User: The target is the phage gp6-like head-tail connector protein from Sporolactobacillus: MPLTVDTLKSQLRIDSTDDDAFISELLAEAQDYIIHSVDSTQDISVYETHLMFDRACALLVGHWYFNRQQSYTASRMLPLDIPFGVTEIISMLRGIMIITPDPTTTSTGGGF

The starting binder is a nanobody: QVQLVESGGGLVQPGGSLRLSCAASGSISSNVEYGWYRQAPGKQRELVAHIFPSGGTLYADSVKGRFTISRDNAKNTVYLQMNSLKPEDTAVYYCNEDDADDFVYDLLKGGGGASWGQGTQVTVSS

Backbone model:
């Protein structure tokens, strides 16, 4: 289920459309950050099948959005200050997303 | 209208184990998540572990590998297995219930949903 600006705004309790373009930009940056932290060789469509990916992105966007005042002189808050839960989700996704050869997974019907 | 009751706290030596329980009753939503929080003297309450409806879990770095959260949906009970306890784990431990749709917002605003238990004391001391 792909995360949209409207879904993000709902989760973050943002009622205005004034910041839609900014939120859209933050979402793209959050997705890129998570994907490159986990496994940049996997397509985003794989990540979008996992609720944990969406939650990590929402946490990052919310953190950057609500703290934008504190970092306006830097023009954009980069992920030097990662909110609680994001690092744990990255670690969990690495365990799920890493496609390593499993001696039992070459079969499509056997279930080894 | 959810009521949460923690139990299982106590005094334990460093390296010991405790299992906390949180029994939920009352008007329980079908889309709820649970978390364990702790508050040491003079510190703010912090999230220790969280469990999603799907069974996925999150842990604070300070407890990762030592604590395990689990839930028994038939009993509406959440557990926290605490192994290899350290003096810095000494705190009052609170169970928290949150709607899955509110988790991100609540966490960003300081953690936790509206429904809290009364807490159970864990003391790790030689």
């Amino acid at each position: 289920m792909p995360l949209t600006v409207d879904t993000l705004k709902s989760q973050l309790r943002i009622d205005s459309t004034d910041d839609d373009a900014f939120i859209s930009e933050l979402l793209a940056e959050a997705q890129d950050y998570i994907i490159h932290s986990v496994d940049s060789t996997q397509d985003i469509s794989v990540y979008e099948t996992h609720l944990m990916f969406d939650r990590a992105c929402a946490l990052l966007v919310g953190h950057w959005y609500f703290n934008r005042q504190q970092s306006y002189t830097a023009s954009r808050m980069l992920p030097l200050d990662i909110p609680f839960g994001v690092t744990e989700i990255i670690s969990m996704l690495r365990g799920i997303m890493i496609i390593t050869p499993d001696p039992t997974t070459t079969s499509t019907g056997g279930g080894f | 209208q959810v009521q949460l009751v923690e139990s299982g706290g106590g005094l334990v030596q460093p390296g010991g184990s405790l299992r906390l329980s949180c029994a939920a009753s009352g008007s329980i939503s079908s889309n709820v998540e649970y978390g364990w929080y702790r508050q040491a003297p003079g510190k703010q309450r912090e999230l220790v572990a969280h469990i999603f409806p799907s069974g996925g879990t999150l842990y604070a770095d300070s407890v990762k590998g030592r604590f395990t959260i689990s839930r028994d949906n038939a009993k509406n009970t959440v557990y926290l297995q605490m192994n290899s306890l350290k003096p810095e784990d000494t705190a009052v431990y609170y169970c928290n219930e949150d709607d899955a749709d509110d988790f991100v917002y609540d966490l960003l605003k300081g953690g936790g949903g509206a429904s809290w238990g009364q807490g159970t004391q864990v003391t790790v001391s030689s």

Where do they meet?

Model: At a largely helical site. The binder's CDR3 loop covers target Leu12, Ala58, Leu59, Gly62 and His63, its CDR2 reaches target Met52, Ile89 and Met92, and its Leu47 and Leu107 meet target Phe84. Binder Glu33 and Asp102 form salt bridges with target Arg55 and Arg13, respectively. Numbering is sequential along each chain. All structures and binding changes here are computed predictions, not observations.

User: What does p.Thr57Leu do to the binder?

Model: The predicted effect is neutral, so the starting design remains the baseline, the best so far. In CDR2, threonine grazes target Met92. Leucine also brushes target Met52, apparently too lightly to matter.

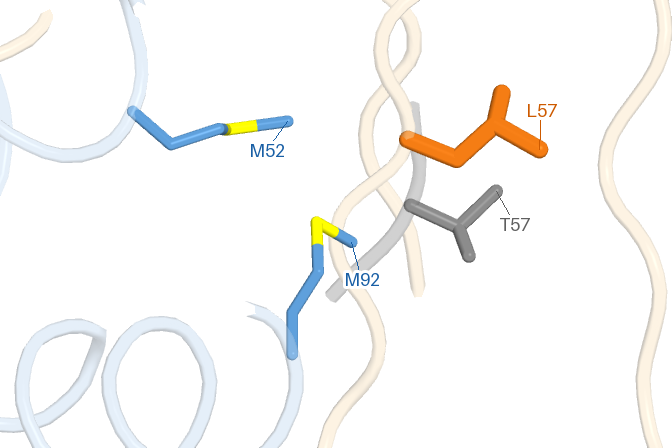
Replacement p.Thr57Leu, with the old side chain gray, the new one orange, and target Met52 and Met92 blue. Dashes in these pictures mark polar contacts in a single prediction; the description keeps to bonds found in a majority of the models.

User: And p.Val104Ile?

Model: This variant is a poorer predicted binder. The CDR3 valine rests against target Ala58 and Leu59. An extra carbon may crowd that spot, though no reliable pose confirms it.

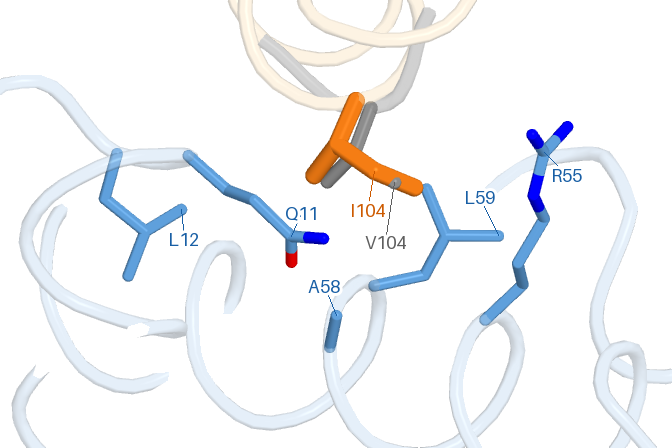
Replacement p.Val104Ile with target Ala58 and Leu59.

User: What about p.Tyr105Glu?

Model: The predicted effect is strongly negative. This CDR3 tyrosine lies against target Leu12 and Arg13. Glutamate's placement is uncertain, but a charge complementary to arginine seems no substitute for the ring.

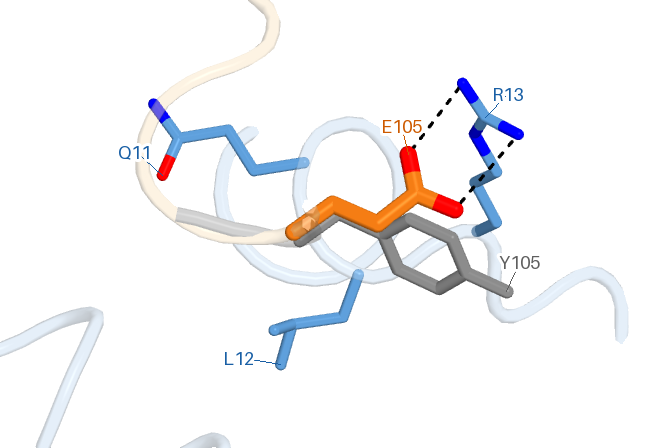
Replacement p.Tyr105Glu with target Gln11, Leu12 and Arg13.

User: How does p.Ala100Ser fare?

Model: Predicted binding is about unchanged, and the baseline stays. Both small side chains only skim target Arg55 from CDR3, so the hydroxyl appears to add little.

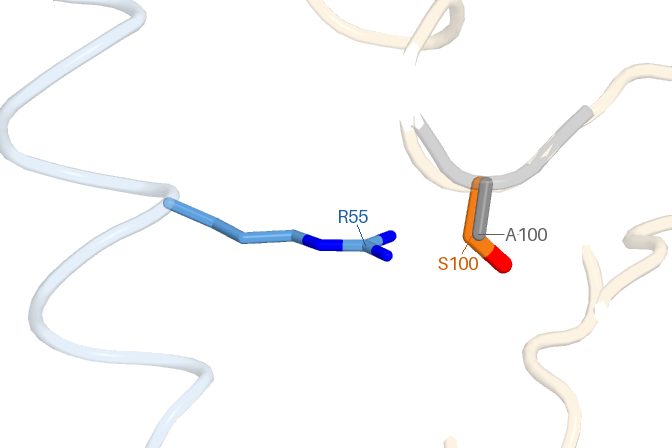
Replacement p.Ala100Ser with target Arg55.

User: And p.Asp102Glu/p.Phe103Pro together?

Model: That is a far poorer predicted binder, with no dependable pose. In CDR3, Asp102 pairs with target Arg13 and Phe103 leans on target Arg55. A longer acid could misalign the bridge, while proline removes the aromatic ring and constrains the backbone. Their effects cannot be separated.

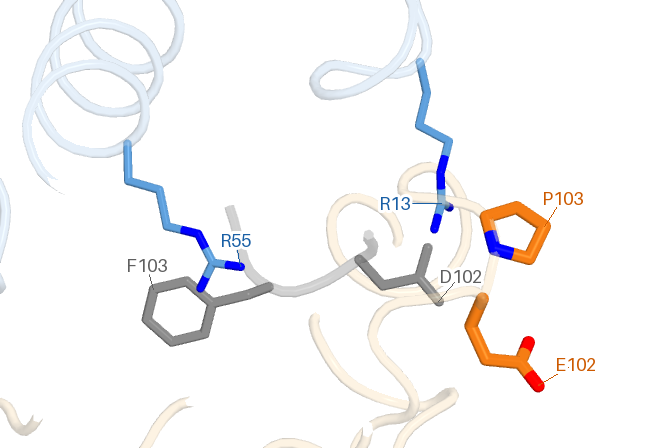
Replacements p.Asp102Glu/p.Phe103Pro laid onto the earlier pose, with target Arg13 and Arg55.

User: What happens with p.Glu33Gln?

Model: It has a large negative predicted effect. Glutamine keeps roughly the shape of this CDR1 glutamate but cannot form its salt bridge to target Arg55. Lost charge may contribute, though the new pose is uncertain.

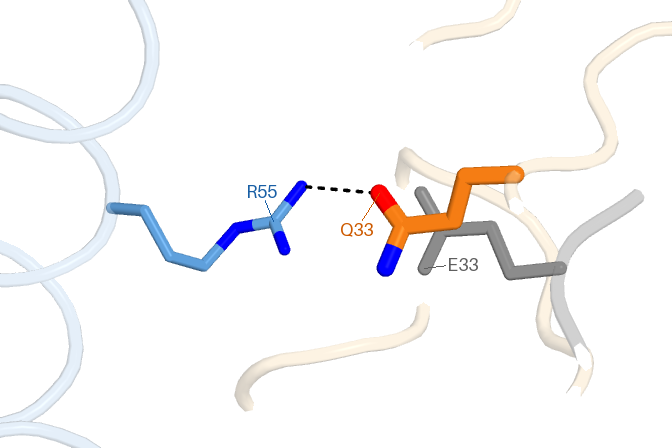
Replacement p.Glu33Gln with target Arg55.

User: And p.Gly56Val/p.Leu108Gly?

Model: The pair makes a poorer predicted binder, without a trustworthy pose. Gly56 in CDR2 has no steady partner, whereas Leu108 in CDR3 covers target Leu59, Gly62 and His63. Losing that hydrophobic cover is a plausible cause, but valine may contribute.

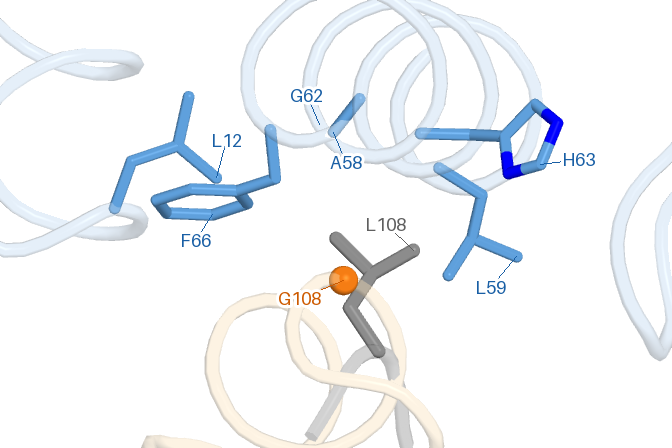
Replacement p.Leu108Gly with target Leu59, Gly62 and His63.

User: What does p.Ala100Glu give?

Model: A negative predicted effect. Alanine just reaches target Arg55. An acid might seem suited to that neighbor, but no reliable pose emerges, and proximity alone does not guarantee a salt bridge.

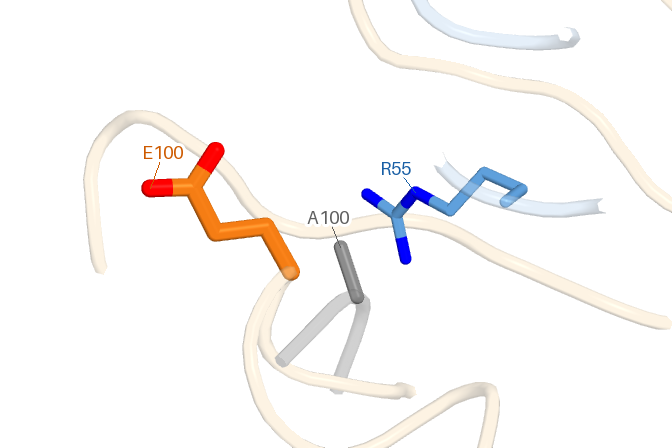
Replacement p.Ala100Glu with target Arg55.

User: How about p.Gly56Asp?

Model: It is a better predicted binder and becomes the baseline. Neither glycine nor aspartate touches the target consistently, so the contacts leave this gain unexplained.

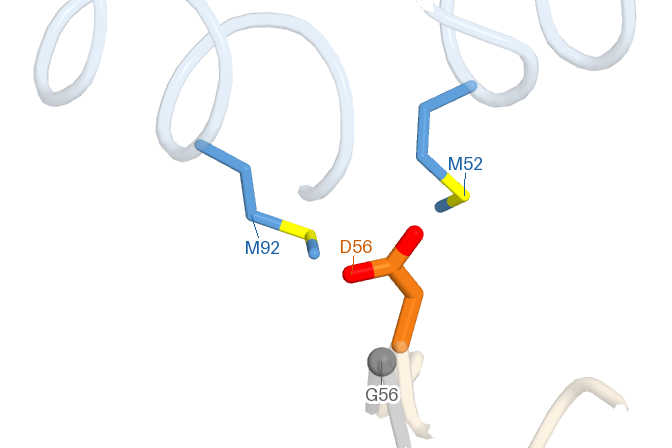
Replacement p.Gly56Asp with target Met52 and Met92.

User: And p.Tyr105Ser?

Model: Against the new baseline, the predicted effect is negative. Serine still meets target Arg13 but loses target Leu12, suggesting that the ring's hydrophobic reach matters. Elsewhere, binder Lys64 gains a hydrogen bond to target Ser91, and binder Leu58 leaves target Met52.

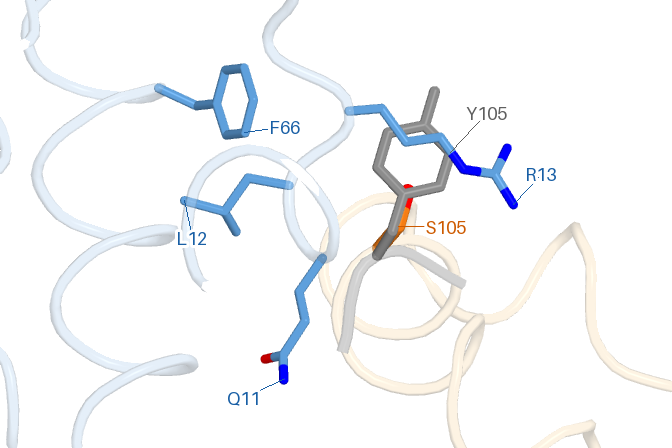
Replacement p.Tyr105Ser with target Leu12 and Arg13.

User: What about p.Leu108Gln?

Model: The result is a poorer predicted binder. Leucine sits snugly on target Gly62 and His63, while glutamine only brushes them and target Leu59. The pose shifts, bringing binder Ala60 against target Phe84. A polar amide probably suits leucine's patch less well.

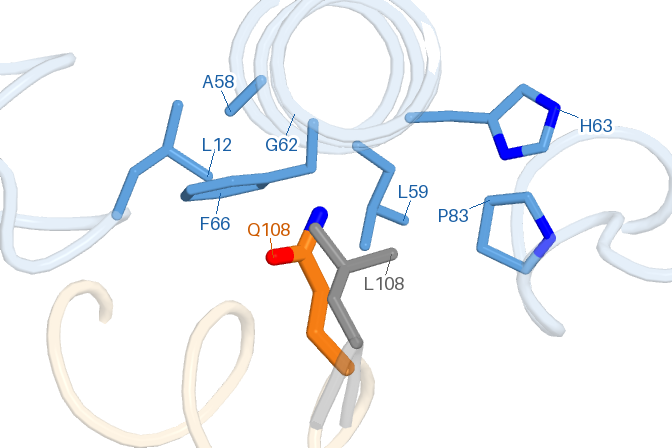
Replacement p.Leu108Gln with target Leu59, Gly62 and His63.

User: How does p.Tyr105Gln/p.Leu107Phe compare?

Model: Its predicted effect is negative. Glutamine keeps target Arg13 but loses target Leu12, while phenylalanine retains the CDR3 leucine's contacts with target Leu59 and Phe84. Binder Leu58 also loses target Met52. The losses resemble those with serine, though either replacement could be responsible.

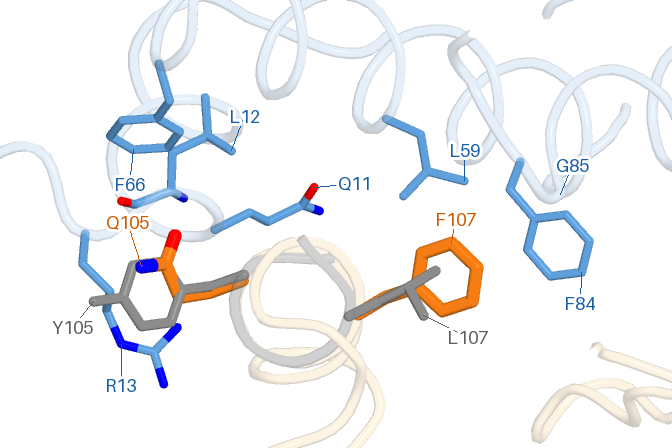
Replacements p.Tyr105Gln/p.Leu107Phe with target Leu12, Arg13, Leu59 and Phe84.

User: And p.Tyr105Asp?

Model: This too is a poorer predicted binder. Aspartate cannot be placed with confidence, but it is probably too short and polar to span target Leu12 and Arg13 as tyrosine does.

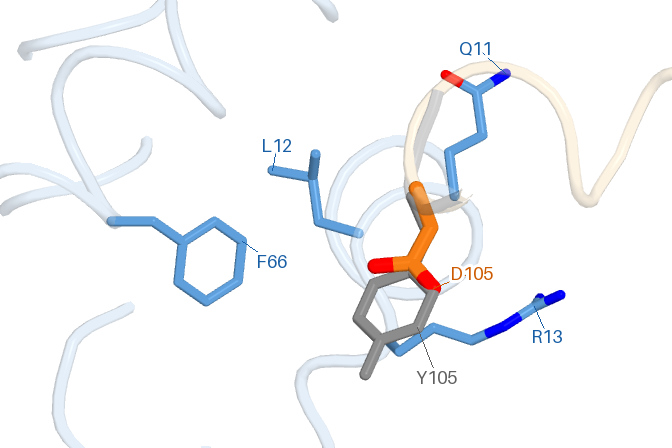
Replacement p.Tyr105Asp with target Leu12 and Arg13.

User: What of p.Asp102Glu/p.Tyr105Arg?

Model: The predicted effect is strongly negative, and the pose is unresolved. Both original residues engage target Arg13. Lengthening the acid may disturb its salt bridge, and exchanging the ring for a positive charge may add repulsion, but neither change is isolated.

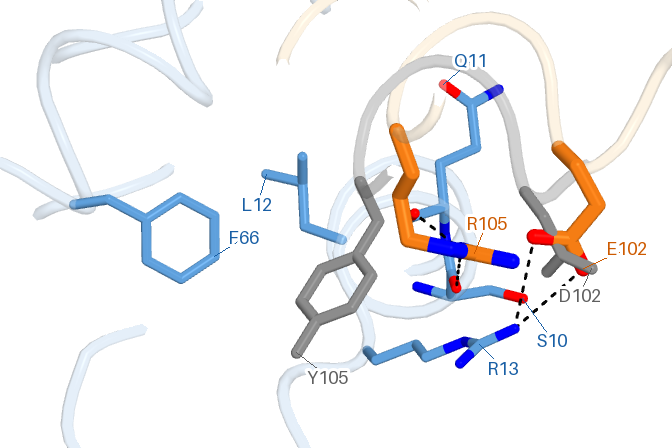
Replacements p.Asp102Glu/p.Tyr105Arg with target Leu12 and Arg13.

User: And p.Glu33Trp?

Model: Predicted binding is about the same, so the baseline keeps glutamate. The bridge to target Arg55 disappears, tryptophan finds no steady contact, and the pose shifts. The bridge thus seems dispensable in some settings, and charge loss alone cannot explain the glutamine result. The contacts do not reveal why tryptophan is tolerated.

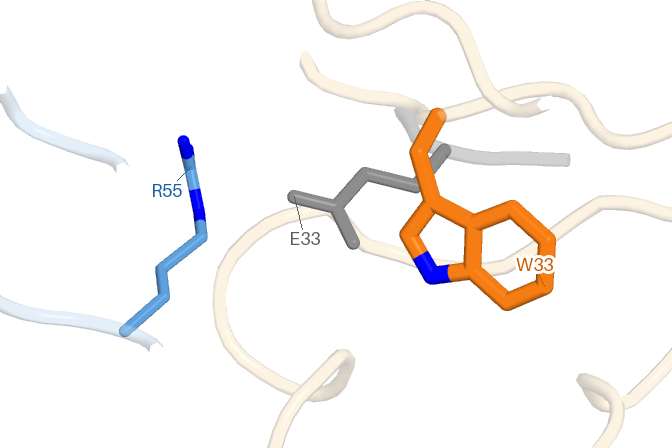
Replacement p.Glu33Trp with target Arg55.

User: What does p.Ser54Asn/p.Leu107Met do?

Model: It gives a far better predicted binder, and both replacements join the baseline. In CDR2, serine has no steady partner, while asparagine grazes target Leu51. Methionine keeps leucine's contact with target Phe84 but not target Leu59. Binder Leu47 gains target Glu88, binder Leu108 gains target Phe66, and binder Leu58 loses target Met52. Flexible methionine may let its neighbors settle, but the credit belongs to the pair.

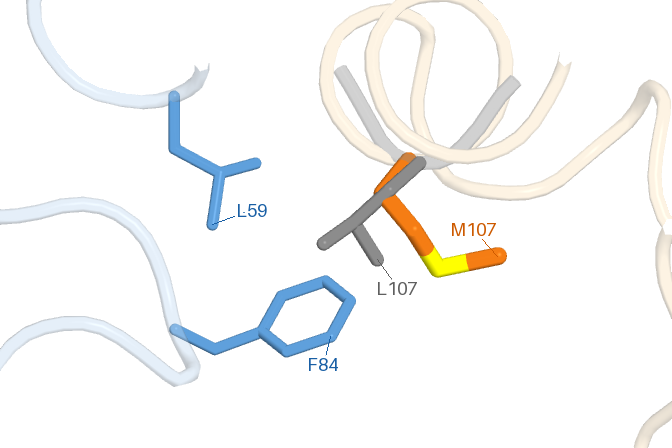
Replacement p.Leu107Met with target Leu59 and Phe84.

User: How about p.Pro53Ile?

Model: The predicted effect is positive, and this variant becomes the baseline. The CDR2 proline makes no lasting contact, whereas isoleucine lightly touches target Leu51 and Arg55. Binder Asn54 now rests on target Leu51, binder Val104 reaches target Gln11, and binder Lys64 hydrogen-bonds to the backbone of target Ser91. Binder Tyr37, Leu47 and Tyr105 lose target Phe84, Glu88 and Phe66, respectively. Releasing proline's backbone constraint may help the loop seat itself.

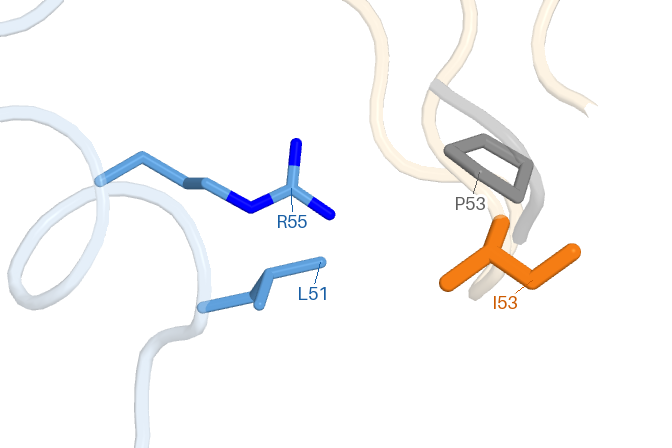
Replacement p.Pro53Ile with target Leu51 and Arg55.

User: And p.Met107Phe?

Model: It is a poorer predicted binder, so methionine stays. In this baseline, methionine meets target Leu59 and Phe84. Phenylalanine keeps both and adds target Gly85, but binder Lys64 loses the target's Ser91 backbone and Met92, and binder Val104 loses target Gln11. The rigid ring may gain local contact at the expense of the wider fit.

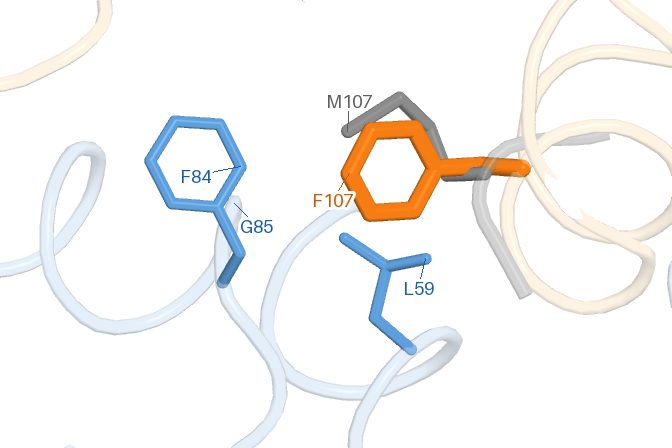
Replacement p.Met107Phe with target Leu59, Phe84 and Gly85.

User: Which design is best overall?

Model: The one carrying p.Pro53Ile/p.Ser54Asn/p.Gly56Asp/p.Leu107Met, a far better predicted binder than the start: QVQLVESGGGLVQPGGSLRLSCAASGSISSNVEYGWYRQAPGKQRELVAHIFINGDTLYADSVKGRFTISRDNAKNTVYLQMNSLKPEDTAVYYCNEDDADDFVYDMLKGGGGASWGQGTQVTVSS

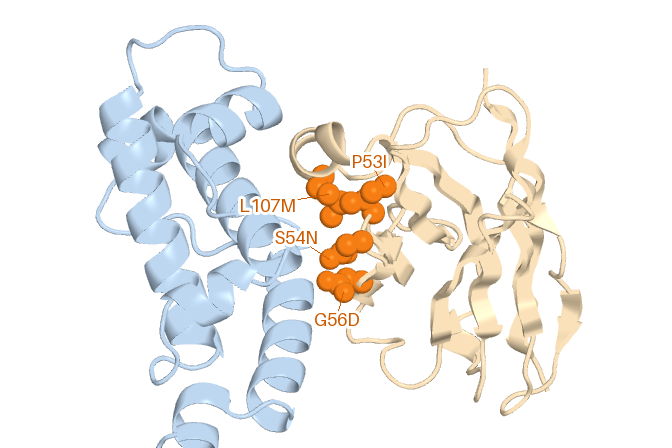
The final complex, with the target pale blue, the binder pale orange, and side chains that differ from the start as orange spheres.

User: What does this target want from a binder?

Model: The predictions favor a closely fitted, hydrophobic CDR3: Val104 against target Ala58 and Leu59, the Tyr105 ring across target Leu12 and Arg13, and Leu108 over target Gly62 and His63. At binder position 107, flexible methionine is preferred to phenylalanine. The best design also keeps Glu33 and Asp102 opposite the target's arginines and Phe103 against target Arg55, although tryptophan is tolerated at binder position 33.

In CDR2, they favor Ile53 and Asn54 near target Leu51, the asparagine judged only alongside Met107, and Asp56 despite its lack of steady contact. They argue against polar or charged substitutes for binder Tyr105, glutamine at 33 or 108, extra bulk at 104, and glutamate at 100.